# A nanobody against a GYD domain-containing protein

The target, a GYD domain-containing protein from Planctomycetota: MVRYLVLLKFTDQGIRNVADSIDRATAFRKAARDKGAEVEAHFWTLGAYDGVFILRAPDEATAAGLVLGLGHTASVSTNMLRAFDEAEFEEVLGHAT

The starting nanobody: QVQLQESGGGLVQPGGSLRLSCAASGTSYIYYGMGWYRQAPGKERELVASIYGDGDIKYAESVEGRFTISRDNVKNTLYLQMNSLKPEDTAMYYCRDLFSGSWGQGTQVTVSS

The two are predicted to dock like this:
């Protein structure tokens, strides 16, 4: 399983139709589950970004495909950050030596 | 962009049946979340039924037991089977892609003697 932090900004279309945002998030979460992934958390945010969610997926292609589908709606722009928990980051550090 | 086209509306007597169809152009997103909405004259648009990618289905209380939402993933088509139609079901019926937010143009259903 791989984990991503996905940062969101509303597009012009997305903010004009901001009332759709909760339903879209519900559809995304259920679609992710259908592909063996899970939205572990999702927040709408104020500031530089308009939302963030944590996606756990079976592989990178599944995560990327789901996030590309979200971007294809033209409602949000997305920035994916590959995230490592403490145990995973210990493994990463092992490769730095 | 998702393009949605409804069909199957018409005039029907009380107690009759209709099947609405919504063809989605070339989109894989029909799996993620689709809904049927309706708008009667002078009223706000309301959800009738929804179906999500995990198979979760919801119905408005006023139609439960009479209407059945379904989809055909091969034909990329959403359906609404409407049985035991009543005059209060008279409305413009709209298909919606809940993931993209896109709406169809609507199909009129009129239930009248």
């Amino acid at each position: 399983m791989v984990r991503y932090l996905v940062l969101l900004k509303f597009t012009d279309q997305g903010i004009r139709n901001v009332a759709d945002s909760i339903d879209r998030a519900t559809a995304f979460r259920k679609a992710a589950r259908d592909k063996g992934a899970e939205v572990e958390a999702h927040f709408w945010t104020l500031g530089a970004y308009d939302g963030v969610f944590i996606l756990r997926a079976p592989d990178e292609a599944t995560a990327a495909g789901l996030v590309l589908g979200l971007g294809h709606t033209a409602s949000v722009s997305t920035n994916m950050l590959r995230a490592f928990d403490e145990a995973e980051f210990e493994e990463v550090l092992g490769h730095a030596t | 962009q998702v393009q949605l086209q409804e069909s199957g509306g018409g005039l029907v007597q009380p107690g009759g049946s209709l099947r609405l169809s919504c063809a989605a152009s070339g989109t894989s997103y029909i799996y993620y979340g689709m809904g049927w909405y309706r708008q009667a004259p002078g009223k706000e648009r309301e959800l009738v039924a929804s179906i999500y990618g995990d198979g979760d289905i919801k119905y408005a209380e006023s139609v439960e037991g009479r209407f059945t939402i379904s989809r055909d993933n091969v034909k990329n088509t959403l359906y609404l089977q409407m049985n035991s139609l009543k005059p209060e079901d008279t409305a413009m019926y709209y298909c919606r892609d809940l993931f993209s937010g896109s709406w169809g143009q609507g199909t009129q259903v009129t239930v009248s003697s």

The site is helical. Target residues D20 to K35 mix charged side chains with the nonpolar A27, F28 and A31, and a second stretch runs from L66 to T73. Initially, binder Y29 and Y32 in CDR1 meet target G69, H72 and A31, while CDR2 gathers around target K30. In CDR3, R96 pairs with target aspartates and F99 reaches both stretches.

All structures and substitution effects are inferred from computation, not measured. Numbering is sequential along each chain, without an antibody scheme. Each variant is compared with the baseline, the best design so far.

## L98I

L98I, in CDR3, is predicted to improve binding. The leucine only grazes target D23 and R24, whereas isoleucine packs against D23. Branching nearer the backbone may suit this close approach. The variant becomes the baseline.

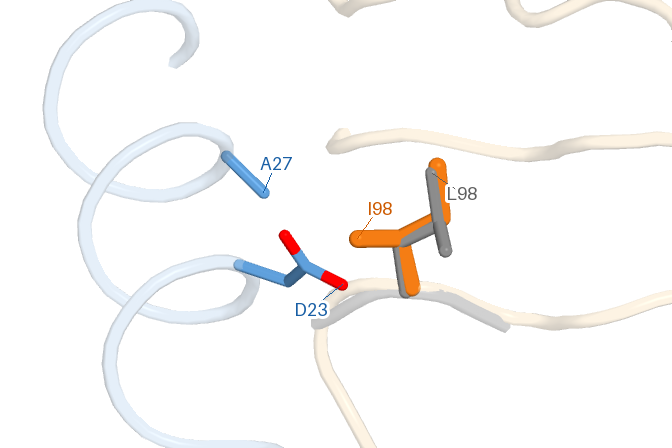
L98I beside target D23 and A27, with the old side chain gray, the new one orange and target residues blue. In every panel, a dashed line is a polar contact in that particular model; the discussion ignores those that don't recur across predictions.

## Y52D

Y52D is predicted to diminish binding sharply. The CDR2 tyrosine lies against target T26, A27 and K30, but the variant has no reliable placement. Aspartate could in principle pair with that lysine, so the loss suggests that covering this surface matters more than adding charge. Y52 stays.

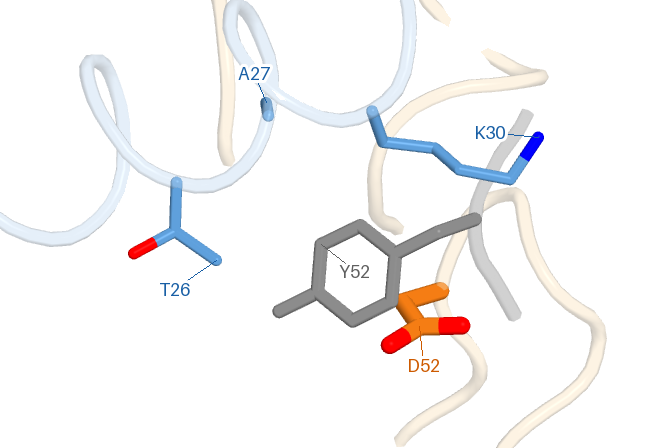
Y52D with target T26, A27 and K30.

## T27R/Y52Q

With T27R/Y52Q, predicted binding is much weaker, and no dependable pose emerges. Binder T27 in CDR1 rests on target H72, and arginine puts a long cation there. Glutamine again removes the ring at 52, a plausible cause, though the effects cannot be separated. Neither is kept.

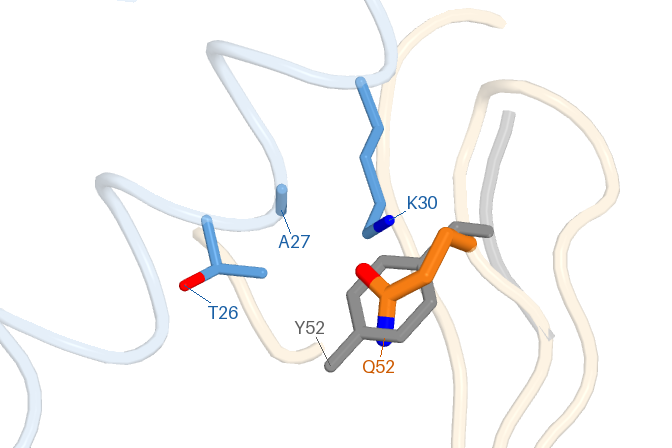
Y52Q, overlaid on the earlier pose, with target T26, A27 and K30.

## Y31P/G101L

Y31P/G101L is predicted to impair binding severely. In the baseline, binder Y31 packs against target K35, and G101 skims target D20 and R24. Proline constrains CDR1 and leucine adds bulk to CDR3, so either might distort a loop. The variant's position is unresolved, and it is dropped.

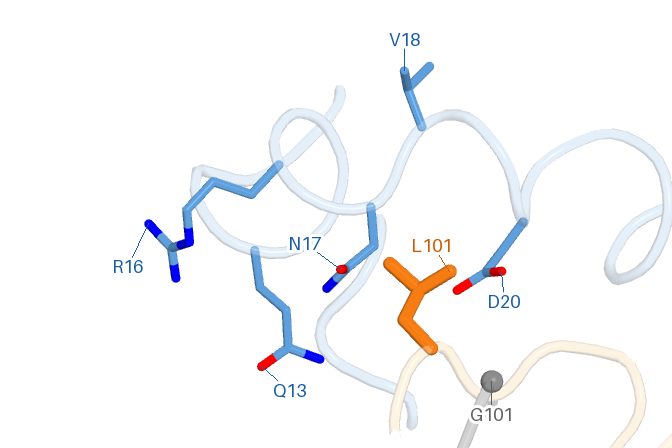
G101L, overlaid on the earlier pose, with target R16, N17, V18 and D20.

## D54K/F99Y

Predicted binding is far weaker for D54K/F99Y, which is discarded. Binder D54 packs on target K30 and here forms a salt bridge with R33, so lysine invites repulsion. Binder F99 nestles among target R24, A27, F28, G69, L70 and T73, its backbone hydrogen-bonded to R24. An added hydroxyl may fit this largely nonpolar pocket poorly. Without a credible pose, both explanations remain open.

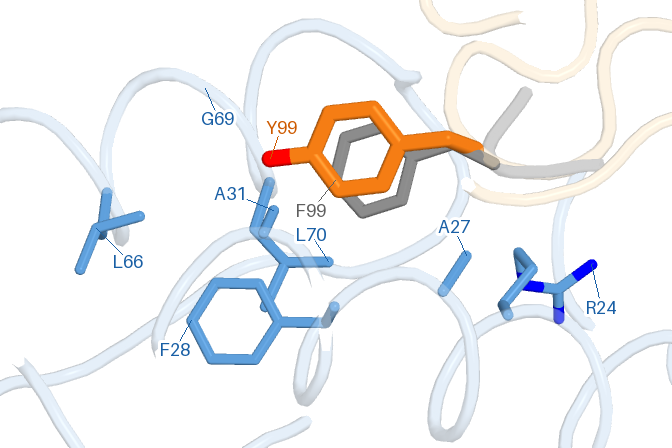
F99Y among target R24, A27, F28, G69 and L70.

## Y29F

Y29F leaves predicted binding essentially unchanged. The baseline tyrosine only brushes target G69, while phenylalanine packs on G69 and H72, and binder Y32 gains contact with target F28. The hydroxyl appears dispensable, but the added contacts bring no evident benefit. Y29 is retained.

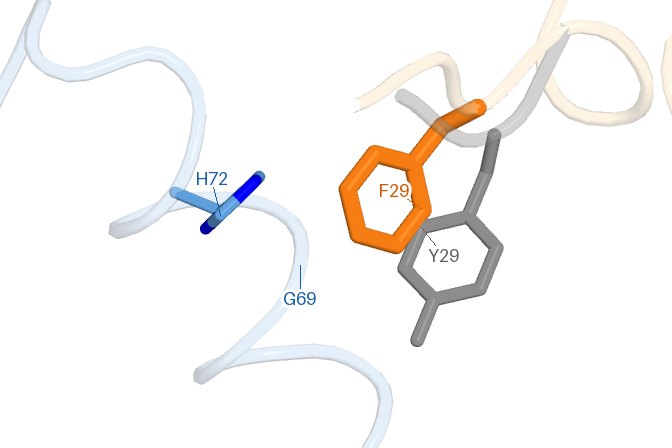
Y29F beside target G69 and H72.

## R96H

R96H is predicted to diminish binding greatly, leaving the complex ill defined. The CDR3 arginine forms salt bridges with target D20 and D23. Histidine is shorter and mostly neutral, so it probably supplies neither the reach nor the charge. R96 remains.

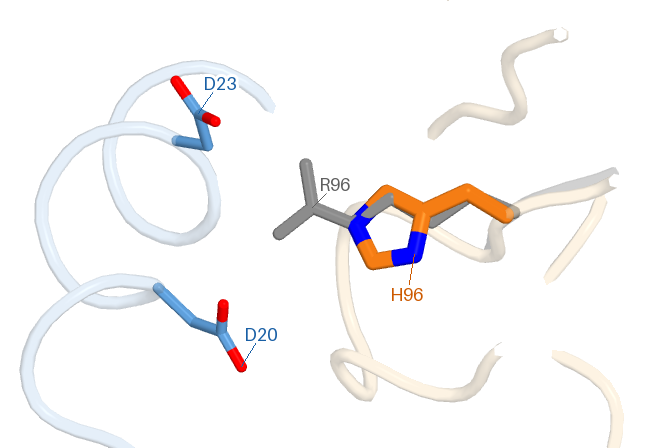
R96H facing target D20 and D23.

## Y52T/F99S

For Y52T/F99S, predicted binding is much weaker. Small polar side chains replace the binder rings that cover target T26, A27 and K30 and fill the pocket by target F28 and L70. No convincing pose remains, plausibly because so much packing surface is removed. The baseline stands.

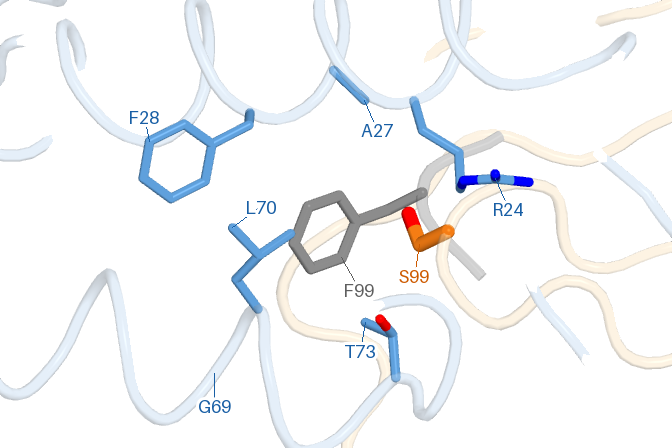
F99S with target R24, A27, F28, G69, L70 and T73.

## I98T/S100A

I98T/S100A is predicted to impair binding heavily and is set aside. Threonine keeps isoleucine's branching but offers less nonpolar surface to target D23. Alanine removes a hydroxyl from a residue lying lightly against target R24 and T73. The variant cannot be placed reliably, and such modest contacts do not explain so large a loss.

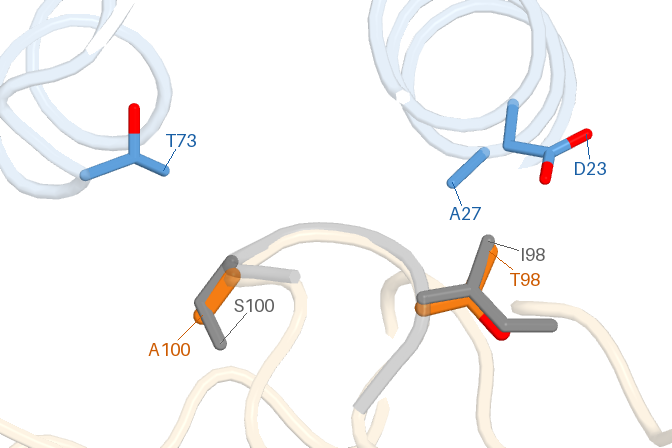
I98T/S100A near target D23, A27 and T73.

## T27Y/S100N

T27Y/S100N is predicted to boost binding. Tyrosine packs on target H72 as threonine does, and asparagine keeps serine's glancing contact with target R24 and T73. A ring may cover the histidine more fully, but the unchanged partners do not reveal which substitution helps. Both enter the baseline.

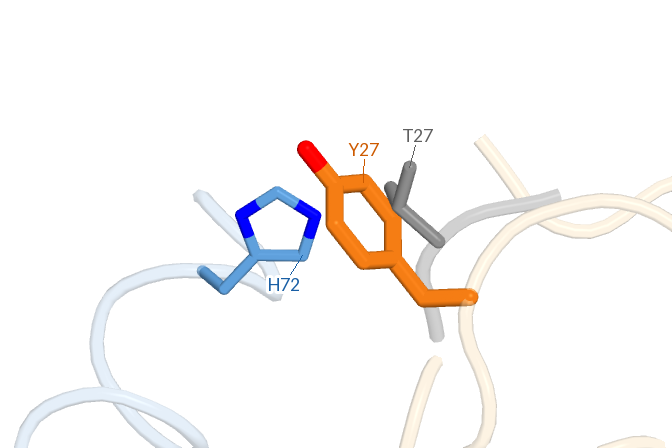
T27Y against target H72.

## Y32R/F99W

With Y32R/F99W, predicted binding becomes far weaker and the pose uncertain. Binder Y32 covers target A31, where arginine would bring positive charge near target K30 and K35. Tryptophan may also be too large for the pocket that F99 occupies. Neither is adopted.

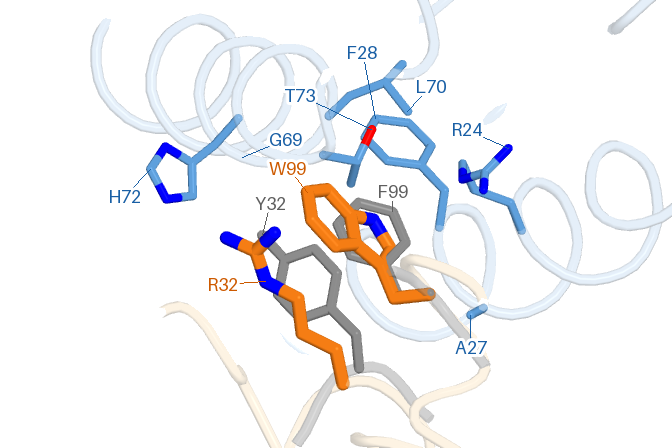
Y32R/F99W, overlaid on the earlier pose, with target R24, F28, L70 and H72.

## Y32E/N100G

Y32E/N100G is predicted to diminish binding steeply, with no settled pose. Glutamate reverses the charge just tried at 32, yet it too removes the ring from target A31. Glycine gives up the light contact with target R24 and T73 and may loosen CDR3. Either could be responsible, and the baseline holds.

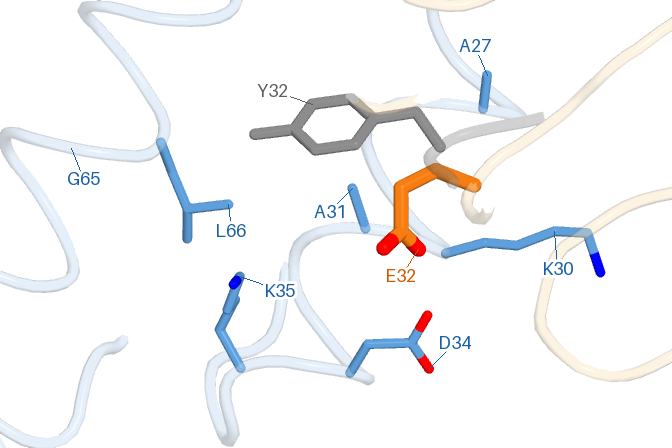
Y32E with target K30, A31, D34 and K35.

## Y29L/F99W

Predicted binding is again much weaker with Y29L/F99W. In this baseline, binder Y29 packs on target G69 and H72, and leucine lacks its flat face. Tryptophan may once more crowd the pocket beside target F28, though it is never tested alone. The variant has no trustworthy placement and is dropped.

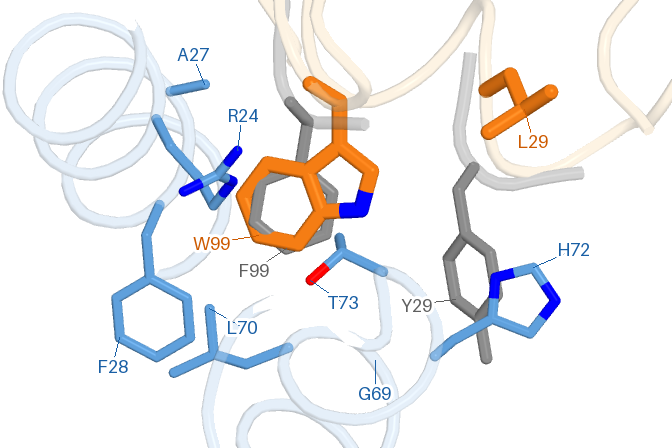
Y29L/F99W with target F28, G69, L70 and H72.

## Y27K/G53N

Y27K/G53N is predicted to impair binding drastically and is not kept. Lysine replaces the ring on target H72 with a flexible cation. Binder G53 in CDR2 lies just within reach of target K30 and D34, where asparagine may be too bulky or polar. The uncertain pose cannot distinguish these causes.

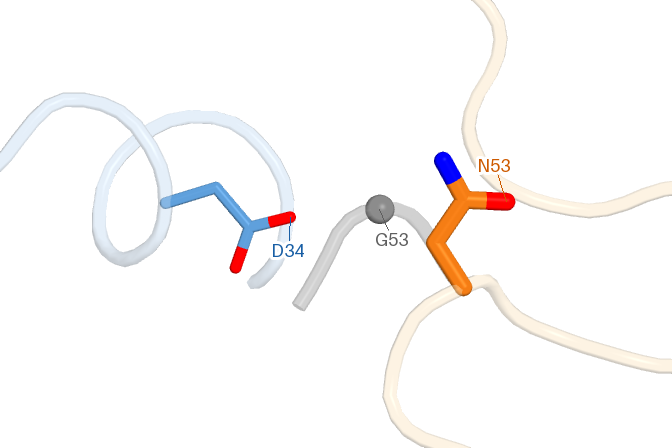
G53N beside target D34.

## Y52F/F99I

Y52F/F99I is predicted to diminish binding greatly, although both replacements are hydrophobic. Phenylalanine keeps a ring for target T26, A27 and K30 but loses the hydroxyl. Isoleucine may fill the pocket between target F28 and L70 less well than a flat ring. No firm pose results, and the baseline persists.

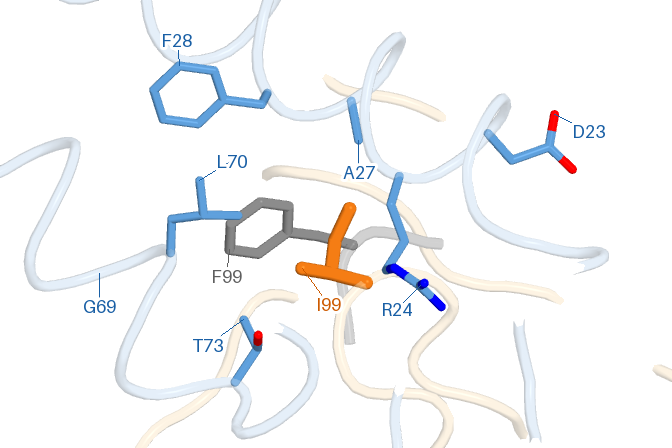
F99I among target R24, A27, F28, G69, L70 and T73.

## Y27T/D54T

For Y27T/D54T, predicted binding is far weaker, with no secure placement. Threonine at 27 already packs on target H72 in earlier baselines, so suspicion falls more on D54T, which removes a negative charge beside target K30. That remains an inference, and neither is retained.

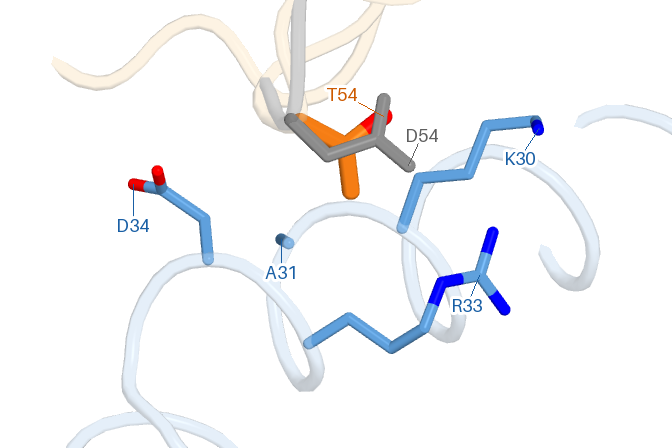
D54T, overlaid on the earlier pose, with target K30, A31, R33 and D34.

## Y52F/D54G

Y52F/D54G is predicted to impair binding severely and is discarded. Both binder residues normally pack on target K30. The variant loses a hydroxyl and a carboxylate there, which may weaken the hold of CDR2 on this basic patch, but its pose is too uncertain to tell.

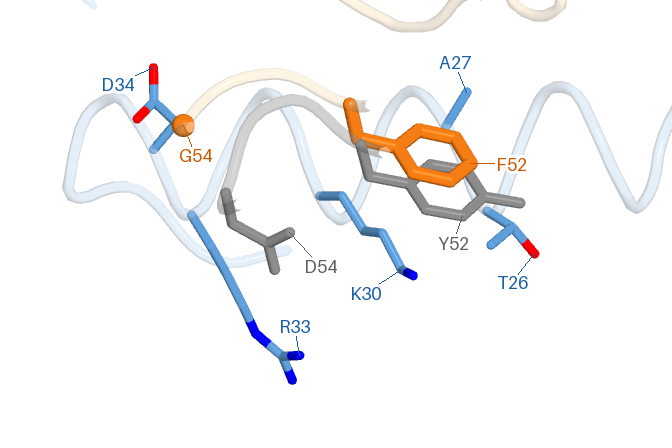
Y52F/D54G with target T26, A27, K30, R33 and D34.

## Y27V/G53A

Y27V/G53A is predicted to improve binding. Valine makes no lasting target contact, giving up the packing on H72. Alanine turns glycine's faint contact with target K30 and D34 into packing on target A31 and D34. A methyl group filling a small gap is a plausible source of the gain, though it is not isolated. Both are carried forward.

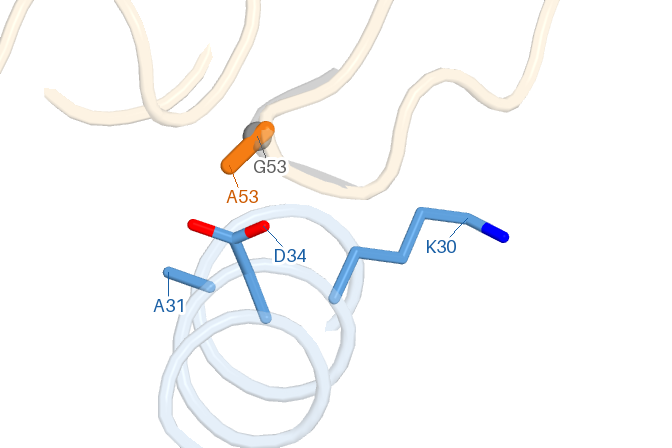
G53A beside target K30, A31 and D34.

## The resulting design

The best design carries T27V/G53A/L98I/S100N relative to the start: QVQLQESGGGLVQPGGSLRLSCAASGVSYIYYGMGWYRQAPGKERELVASIYADGDIKYAESVEGRFTISRDNVKNTLYLQMNSLKPEDTAMYYCRDIFNGSWGQGTQVTVSS

Its predicted binding is much stronger than the starting nanobody's, although the modelled interface is only moderately certain.

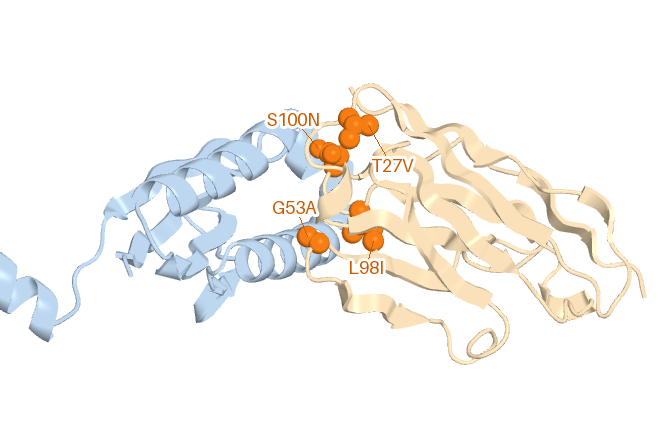
The final complex, with the target pale blue, the binder pale orange and side chains that differ from the start as orange spheres.

## What this target wants

The predictions favor an aromatic core flanked by complementary charges. Binder F99 fills the pocket around target F28 and L70, Y52 covers target T26, A27 and K30, and Y32 rests on target A31. Binder position 29 accepts tyrosine or phenylalanine near target G69 and H72. Binder R96 pairs with target D20 and D23, while binder D54 and D56 meet target R33 and K30.

Around this core, the predictions favor close nonpolar packing: isoleucine at binder 98 and, less certainly, alanine at 53. Asparagine at 100 accompanies a gain, and contact between position 27 and target H72 appears optional.

The clearest substitutions to avoid are Y52D and R96H. Every variant that replaces Y32, D54 or F99, or puts a cation at 27, also has much weaker predicted binding, although each carries a second substitution that may share the responsibility.